# Mutating an antibody Fv against a Rhodobacterales nuclease domain

The target was a nuclease domain-containing protein from Rhodobacterales, possibly just one domain of it.

Target sequence: MSYYNPHLMTKVVSSHIMKAANGKPCTLRIASFYPGHTCSSDDTTVGCHLSAGGKGTSTKETVLAVSFGCKACHDILDGRDWKRTEYIKEKYPMAFMERVLSSLIETQAMLVDDGLIVVPGAKILRSY

Starting Fv: VH: EVQLVQSGAEVKKPGSSVKVSCKASGGSSNWIADSWVRQAPGQGLEWMGGYFRFLGRTNYAQKFQGRVTITADESTSTAYMELSSLRSEDTAVYYCARMGRGYDSGGRFIFPGFAYWGQGTLVTVSS VL: DIQMTQSPSSLSASVGDRVTITCRASQSIGTDLNWYQQKPGKAPKLLIYDASSLQSGVPSRFSGSGSGTDFTLTISSLQPEDFATYYCQQDNPMVFTFGQGTKLEIK

This is the structural model for those sequences.
Amino acid sequence: MSYYNPHLMTKVVSSHIMKAANGKPCTLRIASFYPGHTCSSDDTTVGCHLSAGGKGTSTKETVLAVSFGCKACHDILDGRDWKRTEYIKEKYPMAFMERVLSSLIETQAMLVDDGLIVVPGAKILRSY
Amino acid sequence: EVQLVQSGAEVKKPGSSVKVSCKASGGSSNWIADSWVRQAPGQGLEWMGGYFRFLGRTNYAQKFQGRVTITADESTSTAYMELSSLRSEDTAVYYCARMGRGYDSGGRFIFPGFAYWGQGTLVTVSS
Amino acid sequence: DIQMTQSPSSLSASVGDRVTITCRASQSIGTDLNWYQQKPGKAPKLLIYDASSLQSGVPSRFSGSGSGTDFTLTISSLQPEDFATYYCQQDNPMVFTFGQGTKLEIK
């Protein structure tokens, strides 16, 4: 189920944003919900669209809903690693959804840091 | 125990289609995946495609993509596999198989493989 | 699709022998590997799931091991009813594949 209507949403396409994932740490981090699983190495990290439903026909998706996912997490998100996907969604459905939402927020913060998302007039606050 | 009963043997001409049925009965309705697997005479097992119930998806081996369609009728507990554009090399026994829902001793959800198989359906493709 | 390669293609052995059959995946599949036994004219029978878990009703002389790309089925003391063809099968992605099979024959 999707919480947004993709037919009413501006579609933003950017190869620069998708390529910003290369070499980055995984922000999805959903693999560890399955016992003994962990993220793949950072060199597998790609932009992962957070659209509703499974993948069928290849079409470009908006980069406003992107996370940085390693191979293990991307395969789980897209349902290709069906056993981990089913286990996680059945056992930890709330935590899974929360983790995916958090990954979007973390990825947007990284895109702001990279200068790929700009919010004019915004004050960037960091409590390190 | 679930029992999987398949439709009877068929003889088909090249270029036609075949639709094999697989009816589930007698067991728990709690299952997670079905597969269709074929075996040509004297040859090994070949996975054709499957239905993944929780995710609501079908998927197919690349070799059969575009020629195979897997469907189900929930009201009759019957699955179907349709293979189109038949050739002589499609002569084989076709099996349906089911992965039931499993739990270990600690109650953790597990994936116990395909423990349930239909009896097989011989499809012969000849002119 | 992931390729599964079994070794050997056939094997001759005597009752009482220890038998080892191997299976290699073209990419890592974790422990998502099942083993089946098939006798002529019969549907396959599940022996081992999740690389090493013994299916209910299967004799304890059957065992499985391995993870990643290399997997092994072992029969610790071969019995007359064990002469059959054995298949590995991966179920990691939603596109499953079988190995080509290993025929176990009486010596």

The site centred on the target's helix running from Trp82 to Lys91 and the loop preceding it. Numbering is sequential along each chain. All structures and effects reported here were computed, not measured.

## Heavy-chain Arg101 to Lys and Phe109 to Ile; light-chain Asn92 to Tyr

Heavy-chain Arg101 paired with target Glu90, and Phe109 lay against target Glu86, Tyr87 and Glu90; light-chain Asn92 only grazed the site. The variant was predicted to bind less well than the starting design, which remained the current lead. Lysine reached both glutamates, isoleucine kept the same neighbours, and tyrosine met target Asp81 and Arg84, leaving the decline unexplained.

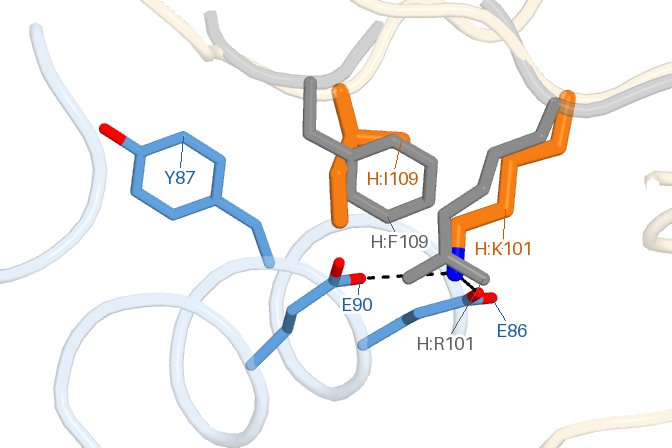
Heavy-chain Phe109 to Ile and Arg101 to Lys (old side chains gray, new orange) beside target Glu86, Tyr87 and Glu90 (blue). In every panel, a dashed line is a polar contact in that particular model; the discussion ignores those that don't recur across predictions.

## Light-chain Gly30 to Tyr and Asn92 to Tyr

Neither light-chain residue had a firm contact. Together, the mutations were predicted to benefit binding, and both entered the current lead. Tyr30 rested on target His37, while Tyr92 hydrogen-bonded to target Asp75 and covered Asp81. The rings' added reach probably outweighed a lost backbone hydrogen bond between light-chain Met94 and target Arg80.

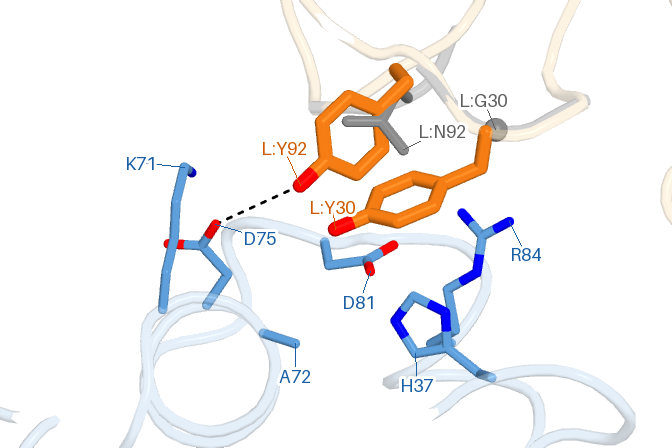
Light-chain Asn92 to Tyr and Gly30 to Tyr, with target His37, Asp75 and Asp81.

## Heavy-chain Ala33 to Tyr and Arg57 to Trp

Heavy-chain Ala33 touched target Trp82, and Arg57 brushed target Asp78 and Gly79. The computed outcome was a steep decline. Tyrosine still met Trp82 and the new tryptophan hardly engaged, while heavy-chain Phe54, Leu55 and Phe111 each lost a contact, suggesting that the bulk displaced neighbours.

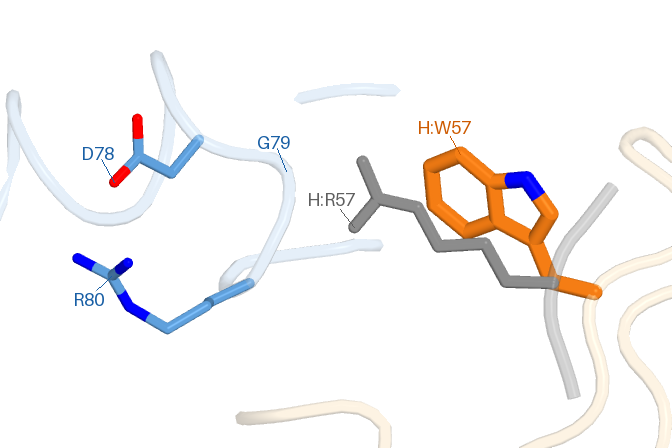
Heavy-chain Arg57 to Trp near target Asp78, Gly79 and Arg80.

## Heavy-chain Ala33 to Val, Phe109 to Ile and Pro112 to Leu

Heavy-chain Ala33 adjoined target Trp82, Phe109 spanned target Glu86, Tyr87 and Glu90, and Pro112 had no stable contact. Predicted binding suffered badly. Valine kept Trp82, isoleucine lost Tyr87, and leucine added nothing. Removing proline may also have loosened the loop.

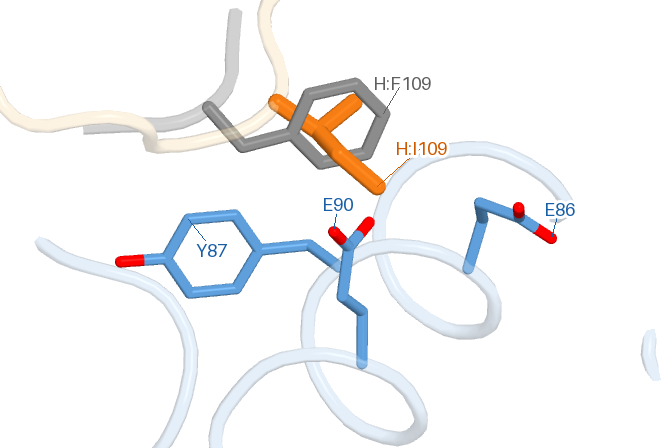
Heavy-chain Phe109 to Ile against target Glu86, Tyr87 and Glu90.

## Heavy-chain Phe54 to Tyr; light-chain Tyr30 to Lys and Asp32 to Met

Heavy-chain Phe54 leaned on target Glu86 and Lys89. Light-chain Tyr30 touched target His37, and Asp32 formed salt bridges with target Lys83 and Arg84. The variant was expected to be far less able to bind. No reliable pose emerged; losing the acid beside two basic residues was one plausible cause.

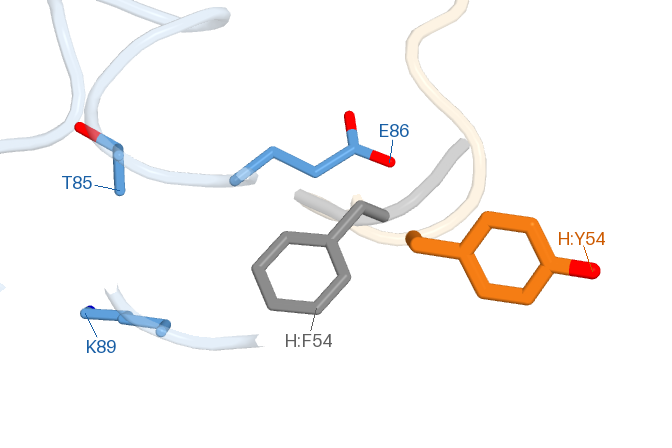
Heavy-chain Phe54 to Tyr, overlaid on the earlier pose, with target Thr85, Glu86 and Lys89.

## Heavy-chain Ile32 to Pro and Arg101 to Lys

Heavy-chain Ile32 touched target Trp82, and Arg101 now bridged target Glu86 and Glu90. The pair was predicted to be strongly detrimental. Lysine held only Glu86, and both proline and heavy-chain Ala33 lost Trp82, perhaps because proline reshaped their loop.

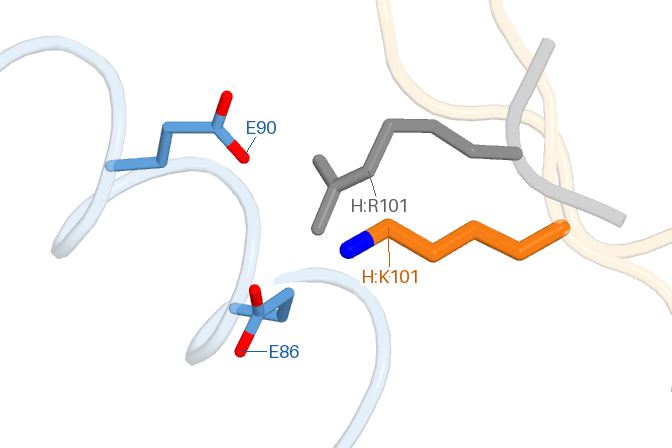
Heavy-chain Arg101 to Lys facing target Glu86 and Glu90.

## Heavy-chain Phe54 to Val and Phe109 to Leu; light-chain Tyr30 to Gly

The heavy-chain phenylalanines lay along the target helix, and light-chain Tyr30 met target His37. The result was a large drop in modelled binding. Valine lost target Lys89, leucine lost target Glu90, and glycine left His37, so the smaller residues apparently covered too little surface.

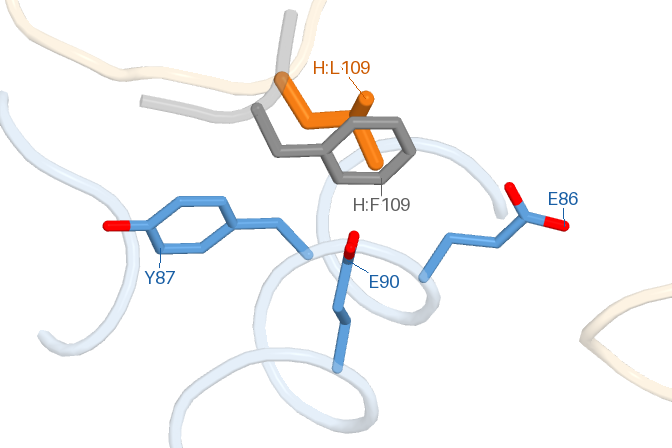
Heavy-chain Phe109 to Leu alongside target Glu86, Tyr87 and Glu90.

## Heavy-chain Ala33 to Ile, Phe109 to Ile and Phe111 to Glu

Heavy-chain Ala33 bordered target Trp82, Phe109 lay farther along the helix, and Phe111 spanned target Trp82, Lys83, Glu86 and Tyr87. Computed binding worsened sharply. Position 33 kept Trp82, but 109 lost Glu86 and 111 lost Glu86 and Tyr87. A carboxylate probably suited this partly aromatic, partly acidic surface poorly.

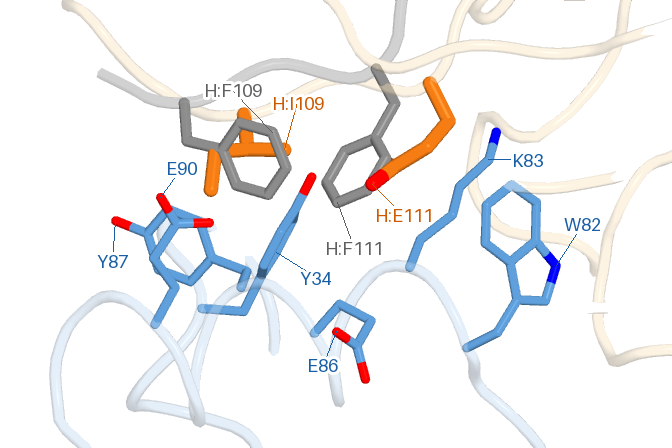
Heavy-chain Phe111 to Glu and Phe109 to Ile, with target Trp82, Lys83, Glu86, Tyr87 and Glu90.

## Heavy-chain Phe54 to Asn and Arg101 to Tyr

Heavy-chain Phe54 touched target Glu86 and Lys89, while Arg101 paired with target Glu86 and Glu90. The variant was predicted to bind much more weakly. Asparagine hydrogen-bonded to Glu86 but lost Lys89, and the new tyrosine made no lasting contact. Heavy-chain Tyr103 gained a hydrogen bond to Glu90, seemingly a poor substitute for salt bridges.

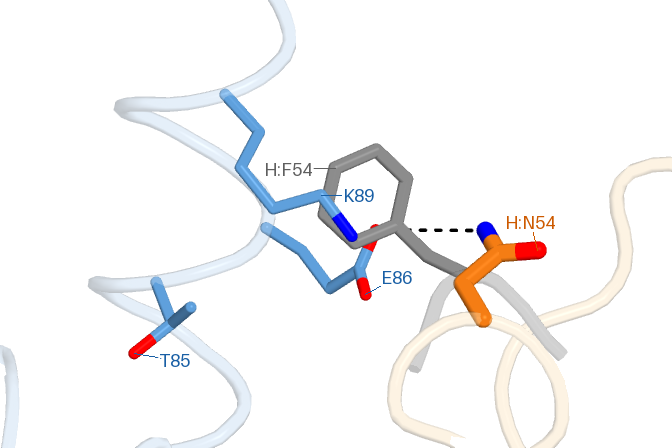
Heavy-chain Phe54 to Asn near target Thr85, Glu86 and Lys89.

## Heavy-chain Phe52 to Leu and Phe111 to Gln

Both heavy-chain rings pressed against target Trp82, with Phe111 extending along the helix. The mutations were predicted to harm binding severely. The complex could not be modelled confidently, possibly because the aromatic enclosure of Trp82 had been opened.

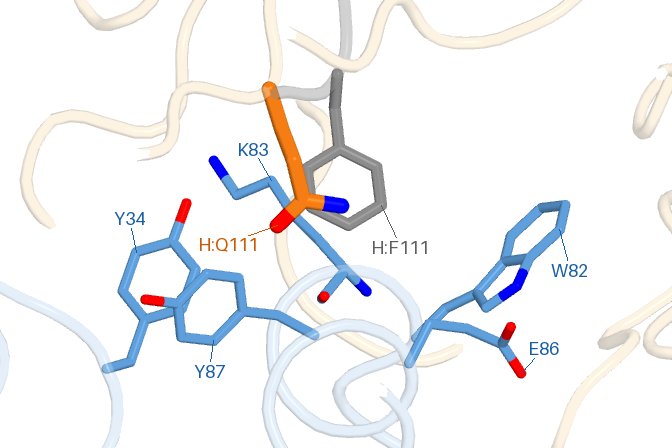
Heavy-chain Phe111 to Gln, with target Trp82, Lys83, Glu86 and Tyr87.

## Heavy-chain Ala33 to Val; light-chain Tyr30 to Gly and Pro93 to Val

Heavy-chain Ala33 met target Trp82, light-chain Tyr30 met target His37, and light-chain Pro93 skimmed target Arg80 and Trp82. The predicted outcome was a marked decline. Light-chain Val93 settled against Arg80, but the His37 contact vanished and heavy-chain Phe111 lost target Glu86 and Tyr87. Every enlargement of heavy-chain Ala33 had accompanied a decline, hinting at limited room.

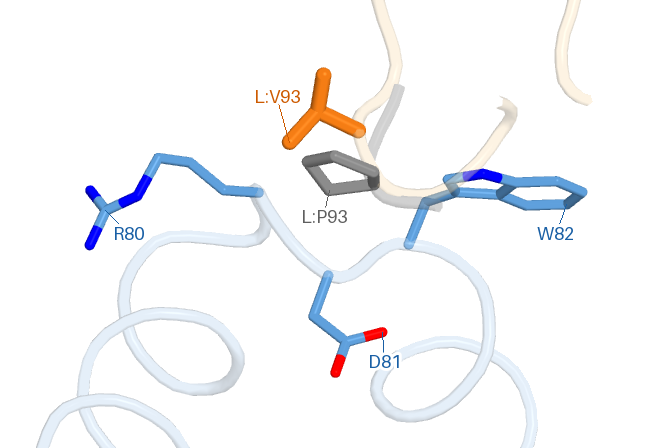
Light-chain Pro93 to Val beside target Arg80, Asp81 and Trp82.

## Heavy-chain Arg57 to Lys and Arg108 to Asp; light-chain Pro93 to Thr

Heavy-chain Arg108 rested on target Pro35, while heavy-chain Arg57 and light-chain Pro93 made only glancing contacts. Predicted binding improved, and all three mutations joined the current lead. Heavy-chain Asp108 hydrogen-bonded to target Tyr87 and formed a salt bridge with target Lys91. The other two gained no contacts, making charge reversal the likeliest, though untested, explanation.

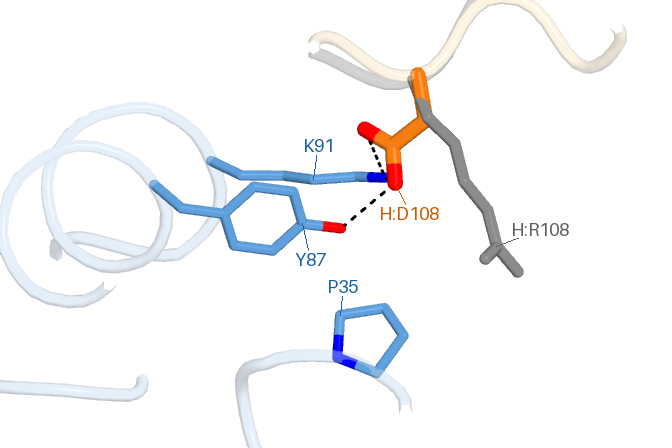
Heavy-chain Arg108 to Asp, with target Pro35, Tyr87 and Lys91.

## Heavy-chain Phe111 to Ser; light-chain Asp32 to Thr

Heavy-chain Phe111 covered the helix from target Trp82 to Tyr87, and light-chain Asp32 paired with target Lys83 and Arg84. The variant was expected to be much less able to bind. It had no dependable pose, plausibly because central packing and charge pairing were removed together.

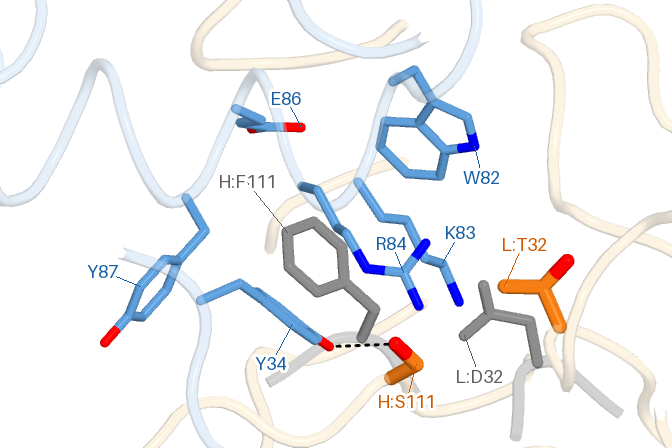
Heavy-chain Phe111 to Ser and light-chain Asp32 to Thr around target Trp82, Lys83, Arg84 and Tyr87.

## Heavy-chain Leu55 to Phe and Gly56 to Asp; light-chain Met94 to Arg

Heavy-chain Leu55 and light-chain Met94 touched target Trp82; heavy-chain Gly56 had no steady partner. The combination was predicted to be beneficial and became the current lead. Phenylalanine added target Thr85, arginine hydrogen-bonded to the backbone of target Gly79, and aspartate stayed unengaged. Both larger side chains kept Trp82 while reaching farther, which probably helped.

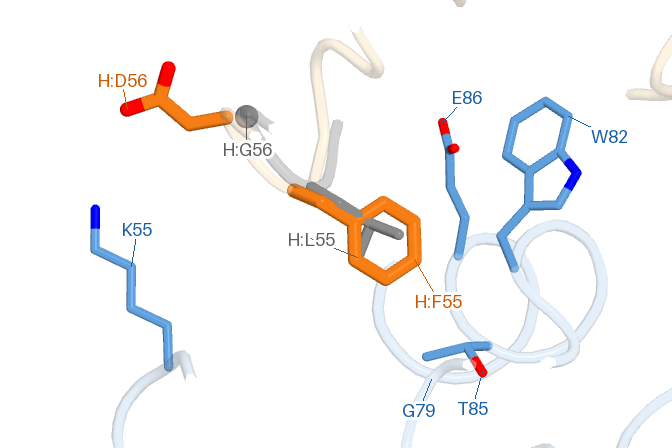
Heavy-chain Leu55 to Phe and Gly56 to Asp near target Trp82, Thr85 and Glu86.

## Heavy-chain Phe109 to Asp; light-chain Tyr30 to His and Tyr92 to Trp

Heavy-chain Phe109 touched target Tyr87 and Glu90. Light-chain Tyr30 met target His37, and Tyr92 engaged target Asp75 and Asp81. The modelled outcome was a large decline. Histidine gained a hydrogen bond to His37, but tryptophan lost the one to Asp75. The new aspartate disengaged, perhaps repelled by Glu90, and heavy-chain Asp108 lost Tyr87.

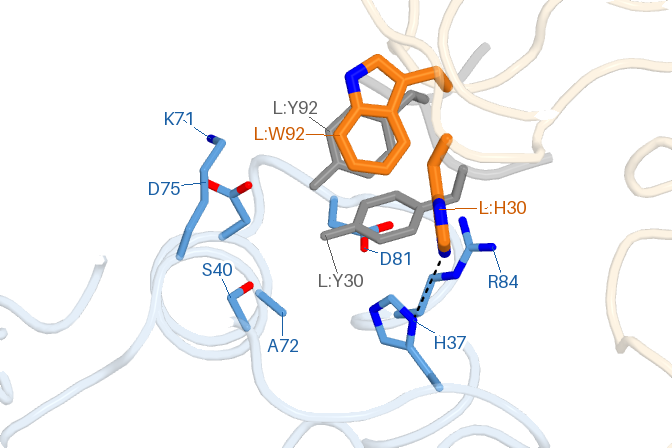
Light-chain Tyr92 to Trp and Tyr30 to His, with target His37, Asp75 and Asp81.

## Heavy-chain Asp108 to Ser; light-chain Asp91 to Asn and Arg94 to Gly

Heavy-chain Asp108 and light-chain Asp91 paired with target Lys91 and Lys83, respectively, while light-chain Arg94 engaged target Gly79 and Trp82. Expected binding suffered greatly. No trustworthy pose was found, consistent with losing two salt bridges and the arginine's contacts at once.

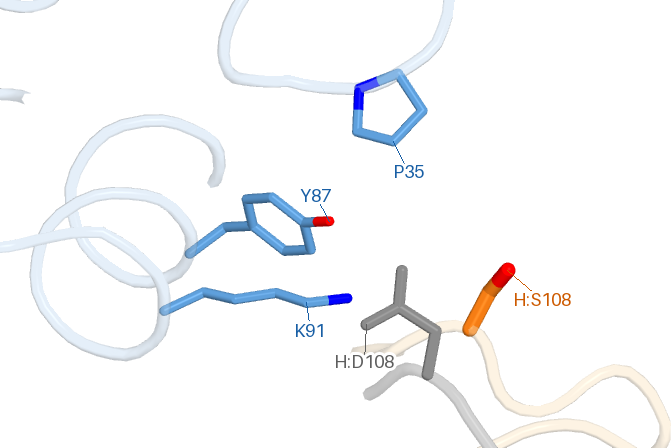
Heavy-chain Asp108 to Ser near target Pro35, Tyr87 and Lys91.

## Heavy-chain Phe54 to Leu; light-chain Asp91 to Ala and Tyr92 to Leu

Heavy-chain Phe54 spanned target Glu86, Lys89 and Glu90. Light-chain Asp91 bonded to target Trp82 and Lys83, and Tyr92 to target Asp75. The variant was predicted to bind far less well. Heavy-chain Leu54 kept only Glu86, and light-chain Leu92 scarcely reached the target. Alanine preserved the backbone hydrogen bond to Trp82 but not the salt bridge. These losses probably compounded.

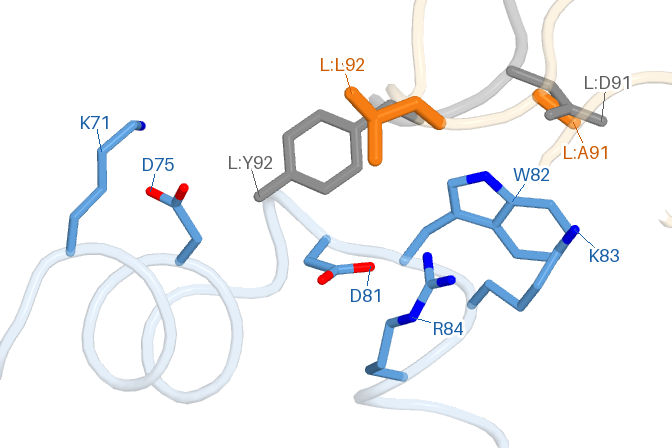
Light-chain Tyr92 to Leu and Asp91 to Ala, with target Asp75, Asp81, Trp82 and Lys83.

## The final design

The best design carried heavy-chain Phe55, Asp56, Lys57 and Asp108 with light-chain Tyr30, Tyr92, Thr93 and Arg94. It had a confidently modelled interface and was predicted to bind far better than the start.

Final sequence: VH: EVQLVQSGAEVKKPGSSVKVSCKASGGSSNWIADSWVRQAPGQGLEWMGGYFRFFDKTNYAQKFQGRVTITADESTSTAYMELSSLRSEDTAVYYCARMGRGYDSGGDFIFPGFAYWGQGTLVTVSS VL: DIQMTQSPSSLSASVGDRVTITCRASQSIYTDLNWYQQKPGKAPKLLIYDASSLQSGVPSRFSGSGSGTDFTLTISSLQPEDFATYYCQQDYTRVFTFGQGTKLEIK

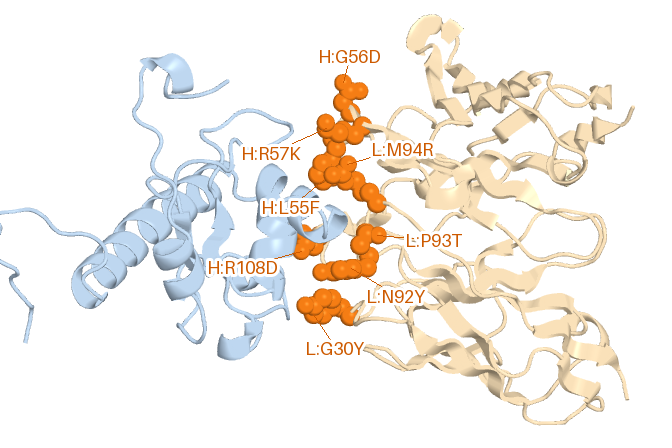
The final complex, with the target pale blue, the binder pale orange and side chains differing from the start as orange spheres.

## What the target wants from a binder

Because mutations came in groups, individual preferences remained inferences. The predictions favored enclosing target Trp82 with heavy-chain Phe52, Phe55, Met99 and Phe111 and light-chain Arg94 and Phe96. Heavy-chain Phe54 and Phe109 extended the aromatic cover along the helix.

They also favored matched charges: aspartates at light-chain 32 and 91 for target Lys83 and Arg84, aspartate at heavy-chain 108 for target Lys91, and arginine at heavy-chain 101 for target Glu86. Light-chain Tyr30 and Tyr92 reached outward to target His37 and Asp75.

The predictions argued against enlarging heavy-chain Ala33, neutralizing the paired charges, or replacing the interface phenylalanines with smaller or polar residues.